# Fitting an antibody to a helix, loop and strand

How can one binding surface satisfy charged side chains, exposed backbone and hydrophobic groups at once? This site on a DUF4286 family protein from Sphingobacterium presents all three, and polar groups that give up water need new partners.

Target sequence: MYLYNISILVESPVHDTFLHWLQSEWLPSIRHDVKFLKMLDTPHEGHTYCVQLVVNSENDIRIFRDDHLVALQQYIGTHYGEKVFLFDSTMEYLSGQ

Starting antibody Fv: VH: QVQLVQSGAEVKKPGSSVKVSCKASGGSLSNSALSWVRQAPGQGLEWMGGIIPIFGSINYAQKFQGRVTITADESTSTAYMELSSLRSEDTAVYYCARSDRPSFLLSPFRVWGQGTMVTVSS VL: QSVLTQPPSVSGAPGQRVTISCTGGNSKIGLKGVVHWYQQLPGAAPKLLIYGIHFRPSGVPDRFSGSQSGTSASLAITGLQADDEADYYCQSYDVSLEEDFFGGGTQLTVL

All structures and outcomes here come from computation, so they are plausible but untested by experiment. Numbering is sequential along each chain. Antibody residues are labelled heavy or light, and unlabelled residues belong to the target. Each candidate is made from the incumbent, the best design so far.

## 1. Heavy R110I + light K32Y + G52A + F55Y

Heavy Arg110 forms a salt bridge with Glu82, and light Lys32 with Asp66. Light Gly52 grazes Gly77, while light Phe55 rests on Tyr80 and Gly81. What happens when all four change?

Prediction: The complex is greatly destabilized, and the starting design stays. No reliable pose emerges, though losing two salt bridges is a plausible cause.

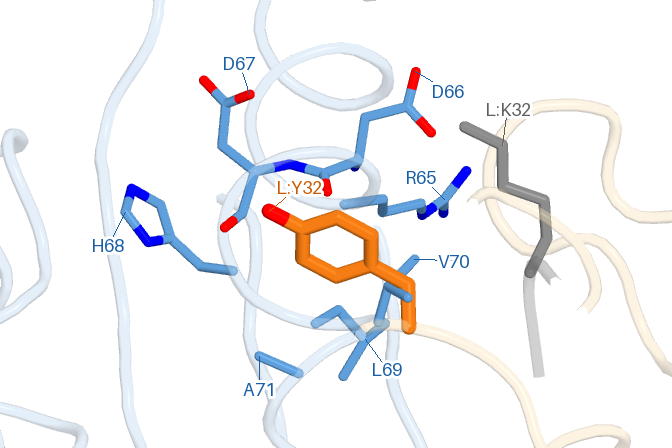
Light K32Y overlaid on the earlier pose near Asp66 and Val70, with the old side chain gray, the new orange and target residues blue. These views use one predicted model apiece and draw its polar contacts as dashes; the text goes by what most predictions agree on, which may be fewer bonds.

## 2. Heavy D100R + light G52R

Heavy Asp100 sits near the similarly charged Glu82, and light Gly52 hardly reaches Gly77. What do two arginines do?

Prediction: Stability is essentially unchanged, so neither edit is kept. Heavy Arg100 pairs with Glu82, and light Arg52 hydrogen-bonds to the backbone of Gly81 and Val84. These attractive contacts leave the tie unexplained.

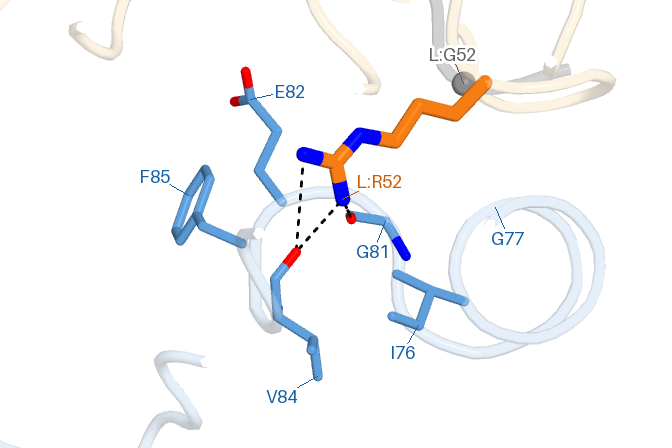
Light G52R beside Gly77, Gly81 and Val84.

## 3. Light G52R + S96V

Light Ser96 hydrogen-bonds to Asp66. What if it becomes valine while arginine again replaces light Gly52 beside Gly77?

Prediction: The pair stabilizes the complex and becomes the incumbent. Light Arg52 lies against Gly77 and Gly81, bonds to the Gly81 and Val84 backbone, and pairs with Glu82. Light Val96 packs against Asp66. The target's glycines probably let arginine reach the backbone, but neither edit earns sole credit.

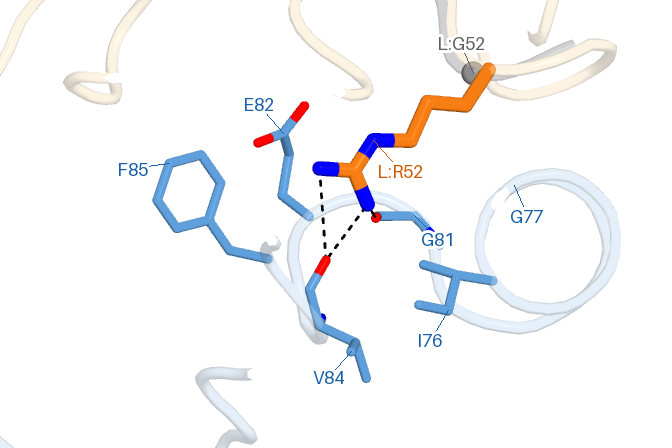
Light G52R with Gly81, Glu82 and Val84.

## 4. Heavy F55M + S103F

Heavy Phe55 touches Phe87, while heavy Ser103 contacts Phe85 and Phe87 and hydrogen-bonds to the Leu86 backbone. Do methionine and phenylalanine suit this aromatic strand?

Prediction: They destabilize the complex severely and are dropped. The pose is uncertain, but phenylalanine lacks serine's hydroxyl and may crowd the strand.

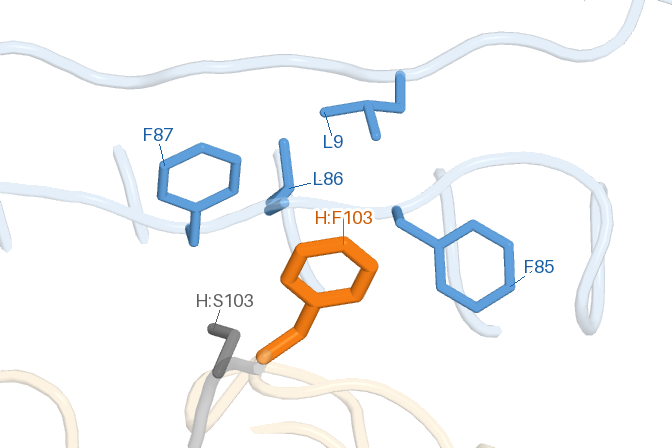
Heavy S103F near Phe85, Leu86 and Phe87.

## 5. Heavy L105I + light R52G + V96S

Heavy Leu105 touches Leu69 and Leu86 through Asp88. What if it becomes isoleucine while light Arg52, at Gly81 and Val84, and light Val96, at Asp66, revert?

Prediction: This destabilizes the complex, and the incumbent holds. Heavy Ile105 meets Gln73 and Leu86, and light Ser96 regains its Asp66 bond. Losing the arginine's backbone bonds and salt bridge likely contributes.

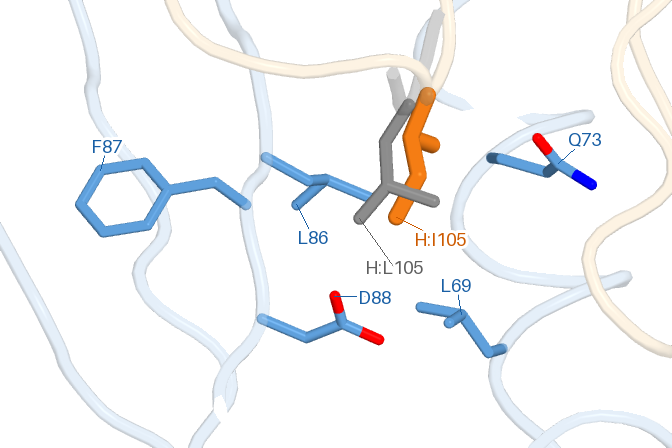
Heavy L105I among Leu69, Gln73 and Leu86.

## 6. Heavy S57E + light G30E + L97V

Heavy Ser57, light Gly30 and light Leu97 make no persistent target contact. Does changing them matter?

Prediction: The complex is stabilized, and all three edits carry forward. Light Glu30 just brushes Val70, the other two remain out of contact, and light Glu98 now sits near the like-charged Asp88. The contacts do not explain the gain.

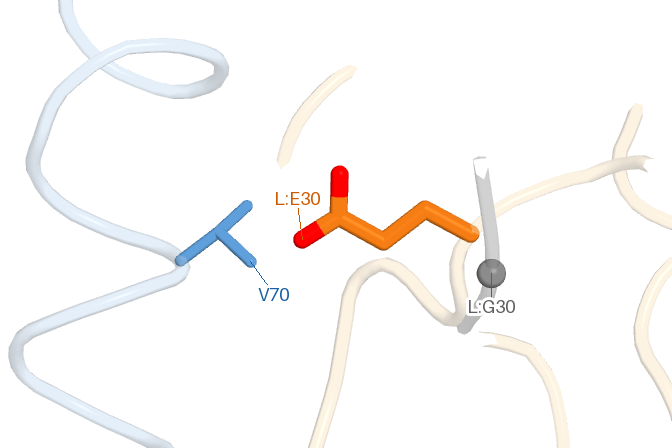
Light G30E beside Val70.

## 7. Light I53M + V96D

Light Ile53 rests on Gly77, and light Val96 on Asp66. How do methionine and aspartate compare?

Prediction: They strongly destabilize the complex and are discarded. Light Met53 keeps the Gly77 contact, but light Asp96 puts a negative charge against Asp66, making repulsion the likelier cause.

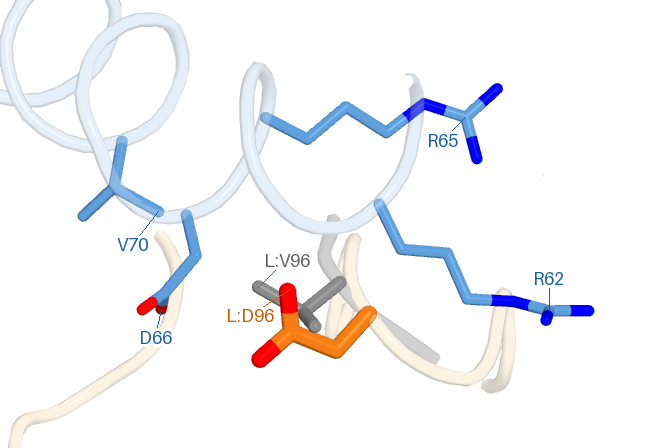
Light V96D near Arg62, Arg65 and Asp66.

## 8. Heavy R101K + light G33S

Heavy Arg101 leans on Phe85, and light Gly33 skims Gln73. What follows from a shorter cation and an added hydroxyl?

Prediction: Destabilization follows, leaving the incumbent in place. Heavy Lys101 still meets Phe85 and light Ser33 bonds to Gln73, but light Val34 loses Gln73 and light Ile53 loses Gly77. That lost packing may outweigh the new bond.

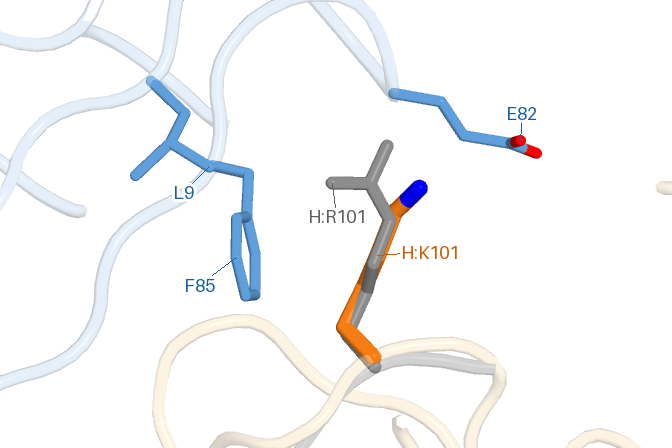
Heavy R101K near Glu82 and Phe85.

## 9. Heavy I52L + D100R + R101Y + L105I

In the incumbent, heavy Ile52 and heavy Asp100 lack steady contacts, heavy Arg101 touches Phe85, and heavy Leu105 spans Leu86 through Asp88. How does the complex respond to replacing them?

Prediction: It is stabilized, and this candidate takes over. Heavy Arg100 forms a salt bridge with Glu82, heavy Tyr101 packs against Phe85, and heavy Ile105 touches Leu86 and Asp88. Heavy Leu52 stays clear. Charge pairing and aromatic packing plausibly help, although their shares cannot be separated.

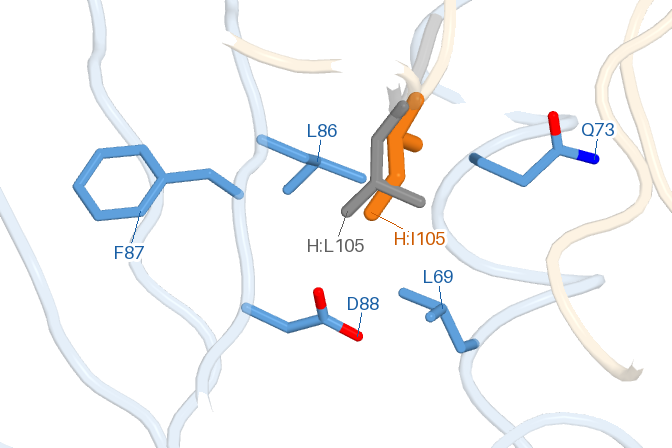
Heavy L105I beside Leu86, Phe87 and Asp88.

## 10. Heavy L106Y + R110D + light R52G

Heavy Leu106 nestles among Gln73, Ile76 and Leu86, heavy Arg110 pairs with Glu82, and light Arg52 bonds to Gly81 and Val84. What do a ring, an acid and a glycine bring?

Prediction: They greatly destabilize the complex and are rejected. With no dependable pose, crowding, repulsion from Glu82 and lost backbone bonds are only possible explanations.

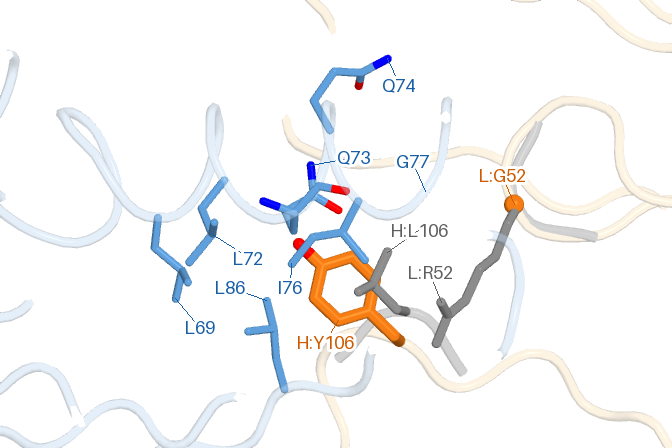
Light R52G and heavy L106Y overlaid on the earlier pose near Gln73, Ile76, Gly77 and Leu86.

## 11. Heavy R110L + light R52K + V96I

Heavy Arg110 and light Arg52 both contact Glu82, while light Val96 touches Arg62 and Asp66. How do leucine, lysine and isoleucine fare?

Prediction: The incumbent stays, as these edits destabilize the complex. Light Lys52 preserves the Gly81 and Val84 backbone bonds, and light Ile96 meets Arg65 and Asp66. Neither arginine's replacement holds Glu82, a likely cost despite a new hydrogen bond to it from light Tyr51.

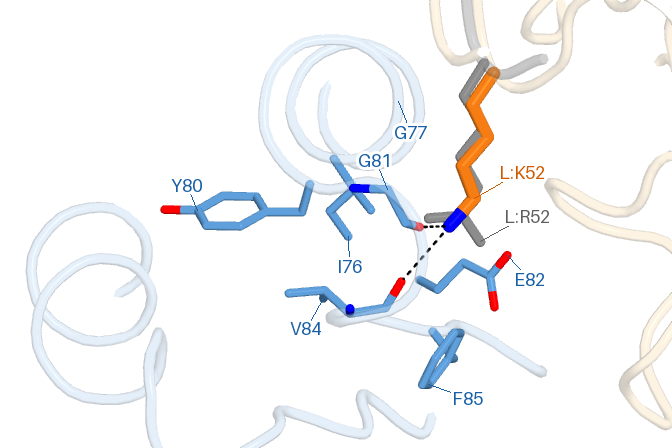
Light R52K near Gly81, Glu82 and Val84.

## 12. Heavy E57S + light R52G + V97L

Heavy Glu57 grazes Asp88, light Arg52 bonds to Gly81 and Val84, and light Val97 has no steady partner. What does restoring their starting residues do?

Prediction: It destabilizes the complex, so nothing is adopted. Heavy Ser57 and light Leu97 make no lasting contact, and light Gly52 only skims Gly77 and Thr78. The missing arginine is the most apparent explanation.

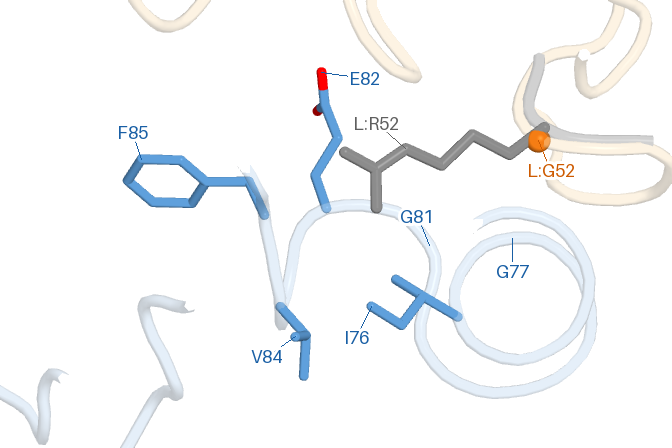
Light R52G beside Gly77, Gly81 and Val84.

## 13. Light V34Y + H54Y

Light Val34 touches Gln73 and Gln74, its backbone bonding to Gln73, while light His54 bonds to the Thr78 backbone. How does this helix receive two tyrosines?

Prediction: The complex is sharply destabilized, and the incumbent remains. No trustworthy pose shows why, though the larger side chains may not fit.

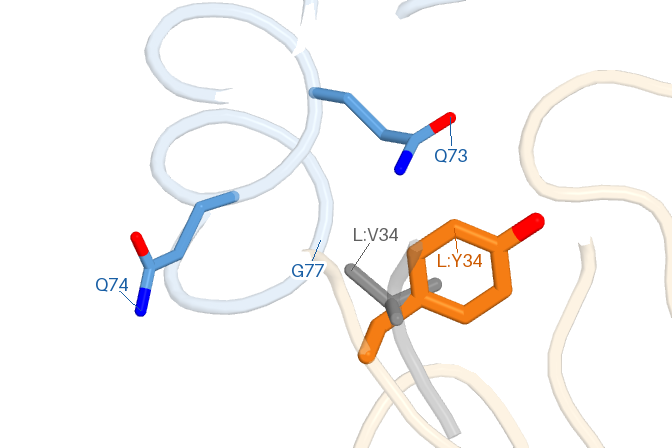
Light V34Y near Gln73, Gln74 and Gly77.

## 14. Heavy R110K + light L31V + V95W

Heavy Arg110 pairs with Glu82, light Leu31 brushes Val70, and light Val95 rests on Leu69 and Val70. What comes of two conservative edits and a tryptophan?

Prediction: A large destabilization rules this candidate out. Heavy Lys110 keeps the salt bridge, light Val31 grazes Gln74, and light Trp95 reaches from Arg65 to Asp88, hydrogen-bonding to both. Light Val34 and light Gln68 lose their bonds to Gln73 and Gln74, respectively, so the added bulk may shift the interface.

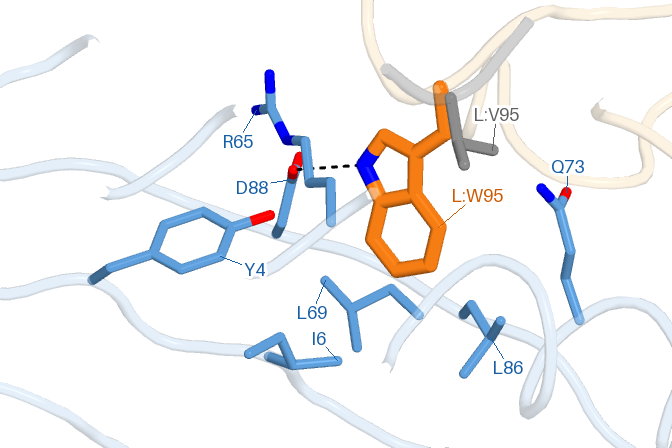
Light V95W among Arg65, Leu69, Leu86 and Asp88.

## 15. Heavy R110G + light R52K + V95P + E98S

Heavy Arg110 and light Arg52 contact Glu82, light Val95 touches Leu69 and Val70, and light Glu98 pairs with Arg65. What if both regions change together?

Prediction: The edits strongly destabilize the complex and are set aside. Heavy Gly110 loses contact, light Lys52 bonds to Gly81 but not Val84, light Pro95 meets Leu69 and Gln73, and light Ser98 hydrogen-bonds to Arg65. The two forfeited salt bridges probably matter.

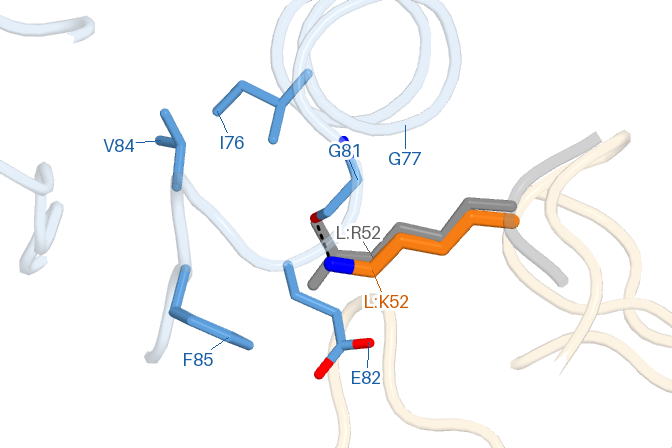
Light R52K with Gly77, Gly81 and Val84.

## 16. Heavy Y101R + I105P + P108N + light V34I

Heavy Tyr101 touches Phe85, heavy Ile105 meets Leu86 and Asp88, heavy Pro108 grazes Glu82, and light Val34 contacts Gln73 and Gln74. How does this combination fare?

Prediction: It greatly destabilizes the complex and is not kept. Heavy Arg101 gains a salt bridge with Glu11, but heavy Pro105 loses Asp88, and light Ile34 reaches Gly77 while losing the backbone bond to Gln73. Relocating a proline may distort the heavy CDR3 loop.

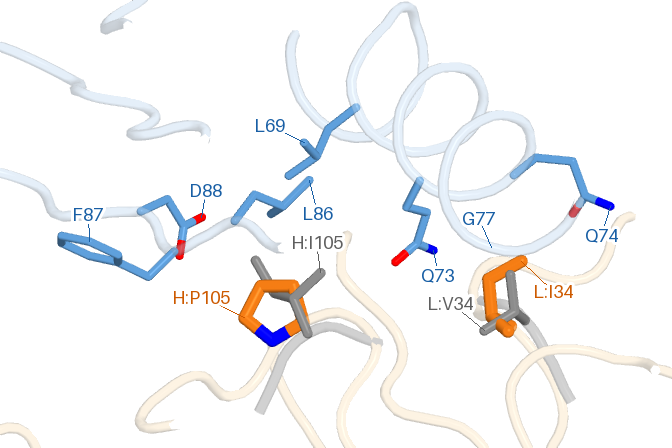
Light V34I and heavy I105P near Gln73, Gly77, Leu86 and Asp88.

## What the target wants

Candidate 9 is the overall best, predicted to form a far more stable complex than the starting design. It carries heavy I52L + S57E + D100R + R101Y + L105I and light G30E + G52R + S96V + L97V.

Final sequence: VH: QVQLVQSGAEVKKPGSSVKVSCKASGGSLSNSALSWVRQAPGQGLEWMGGILPIFGEINYAQKFQGRVTITADESTSTAYMELSSLRSEDTAVYYCARSRYPSFILSPFRVWGQGTMVTVSS VL: QSVLTQPPSVSGAPGQRVTISCTGGNSKIELKGVVHWYQQLPGAAPKLLIYRIHFRPSGVPDRFSGSQSGTSASLAITGLQADDEADYYCQSYDVVVEEDFFGGGTQLTVL

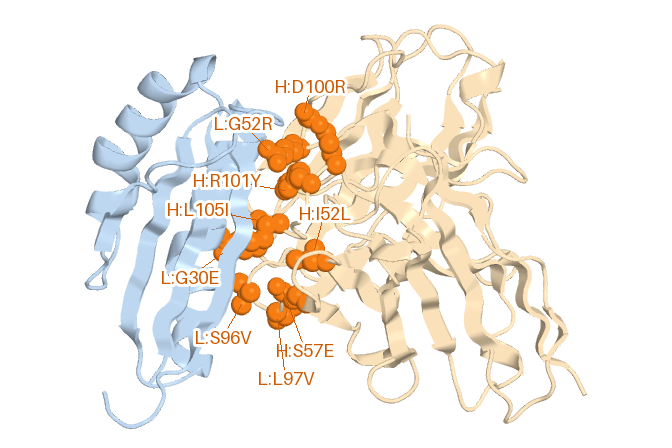
The final complex, with the target pale blue, the binder pale orange and side chains that differ from the start as orange spheres.

The predictions favor positive charge around Glu82: arginines at heavy 100 and 110 for salt bridges, and at light 52 to reach the Gly81 and Val84 backbone. Along the strand, they favor an aromatic at heavy 101, a small hydrogen-bonding residue at heavy 103, and aliphatic side chains at heavy 105 and 106. Against the helical surface, they favor compact valines at light 34, 95 and 96, with light Lys32 and light Glu98 complementing Asp66 and Arg65.

They disfavor an acid at light 96, removal of those salt bridges, and large rings at heavy 103 or 106 and light 34 or 95. Because the edits come in groups, each preference remains an inference, and extra contacts alone do not ensure a gain in predicted stability.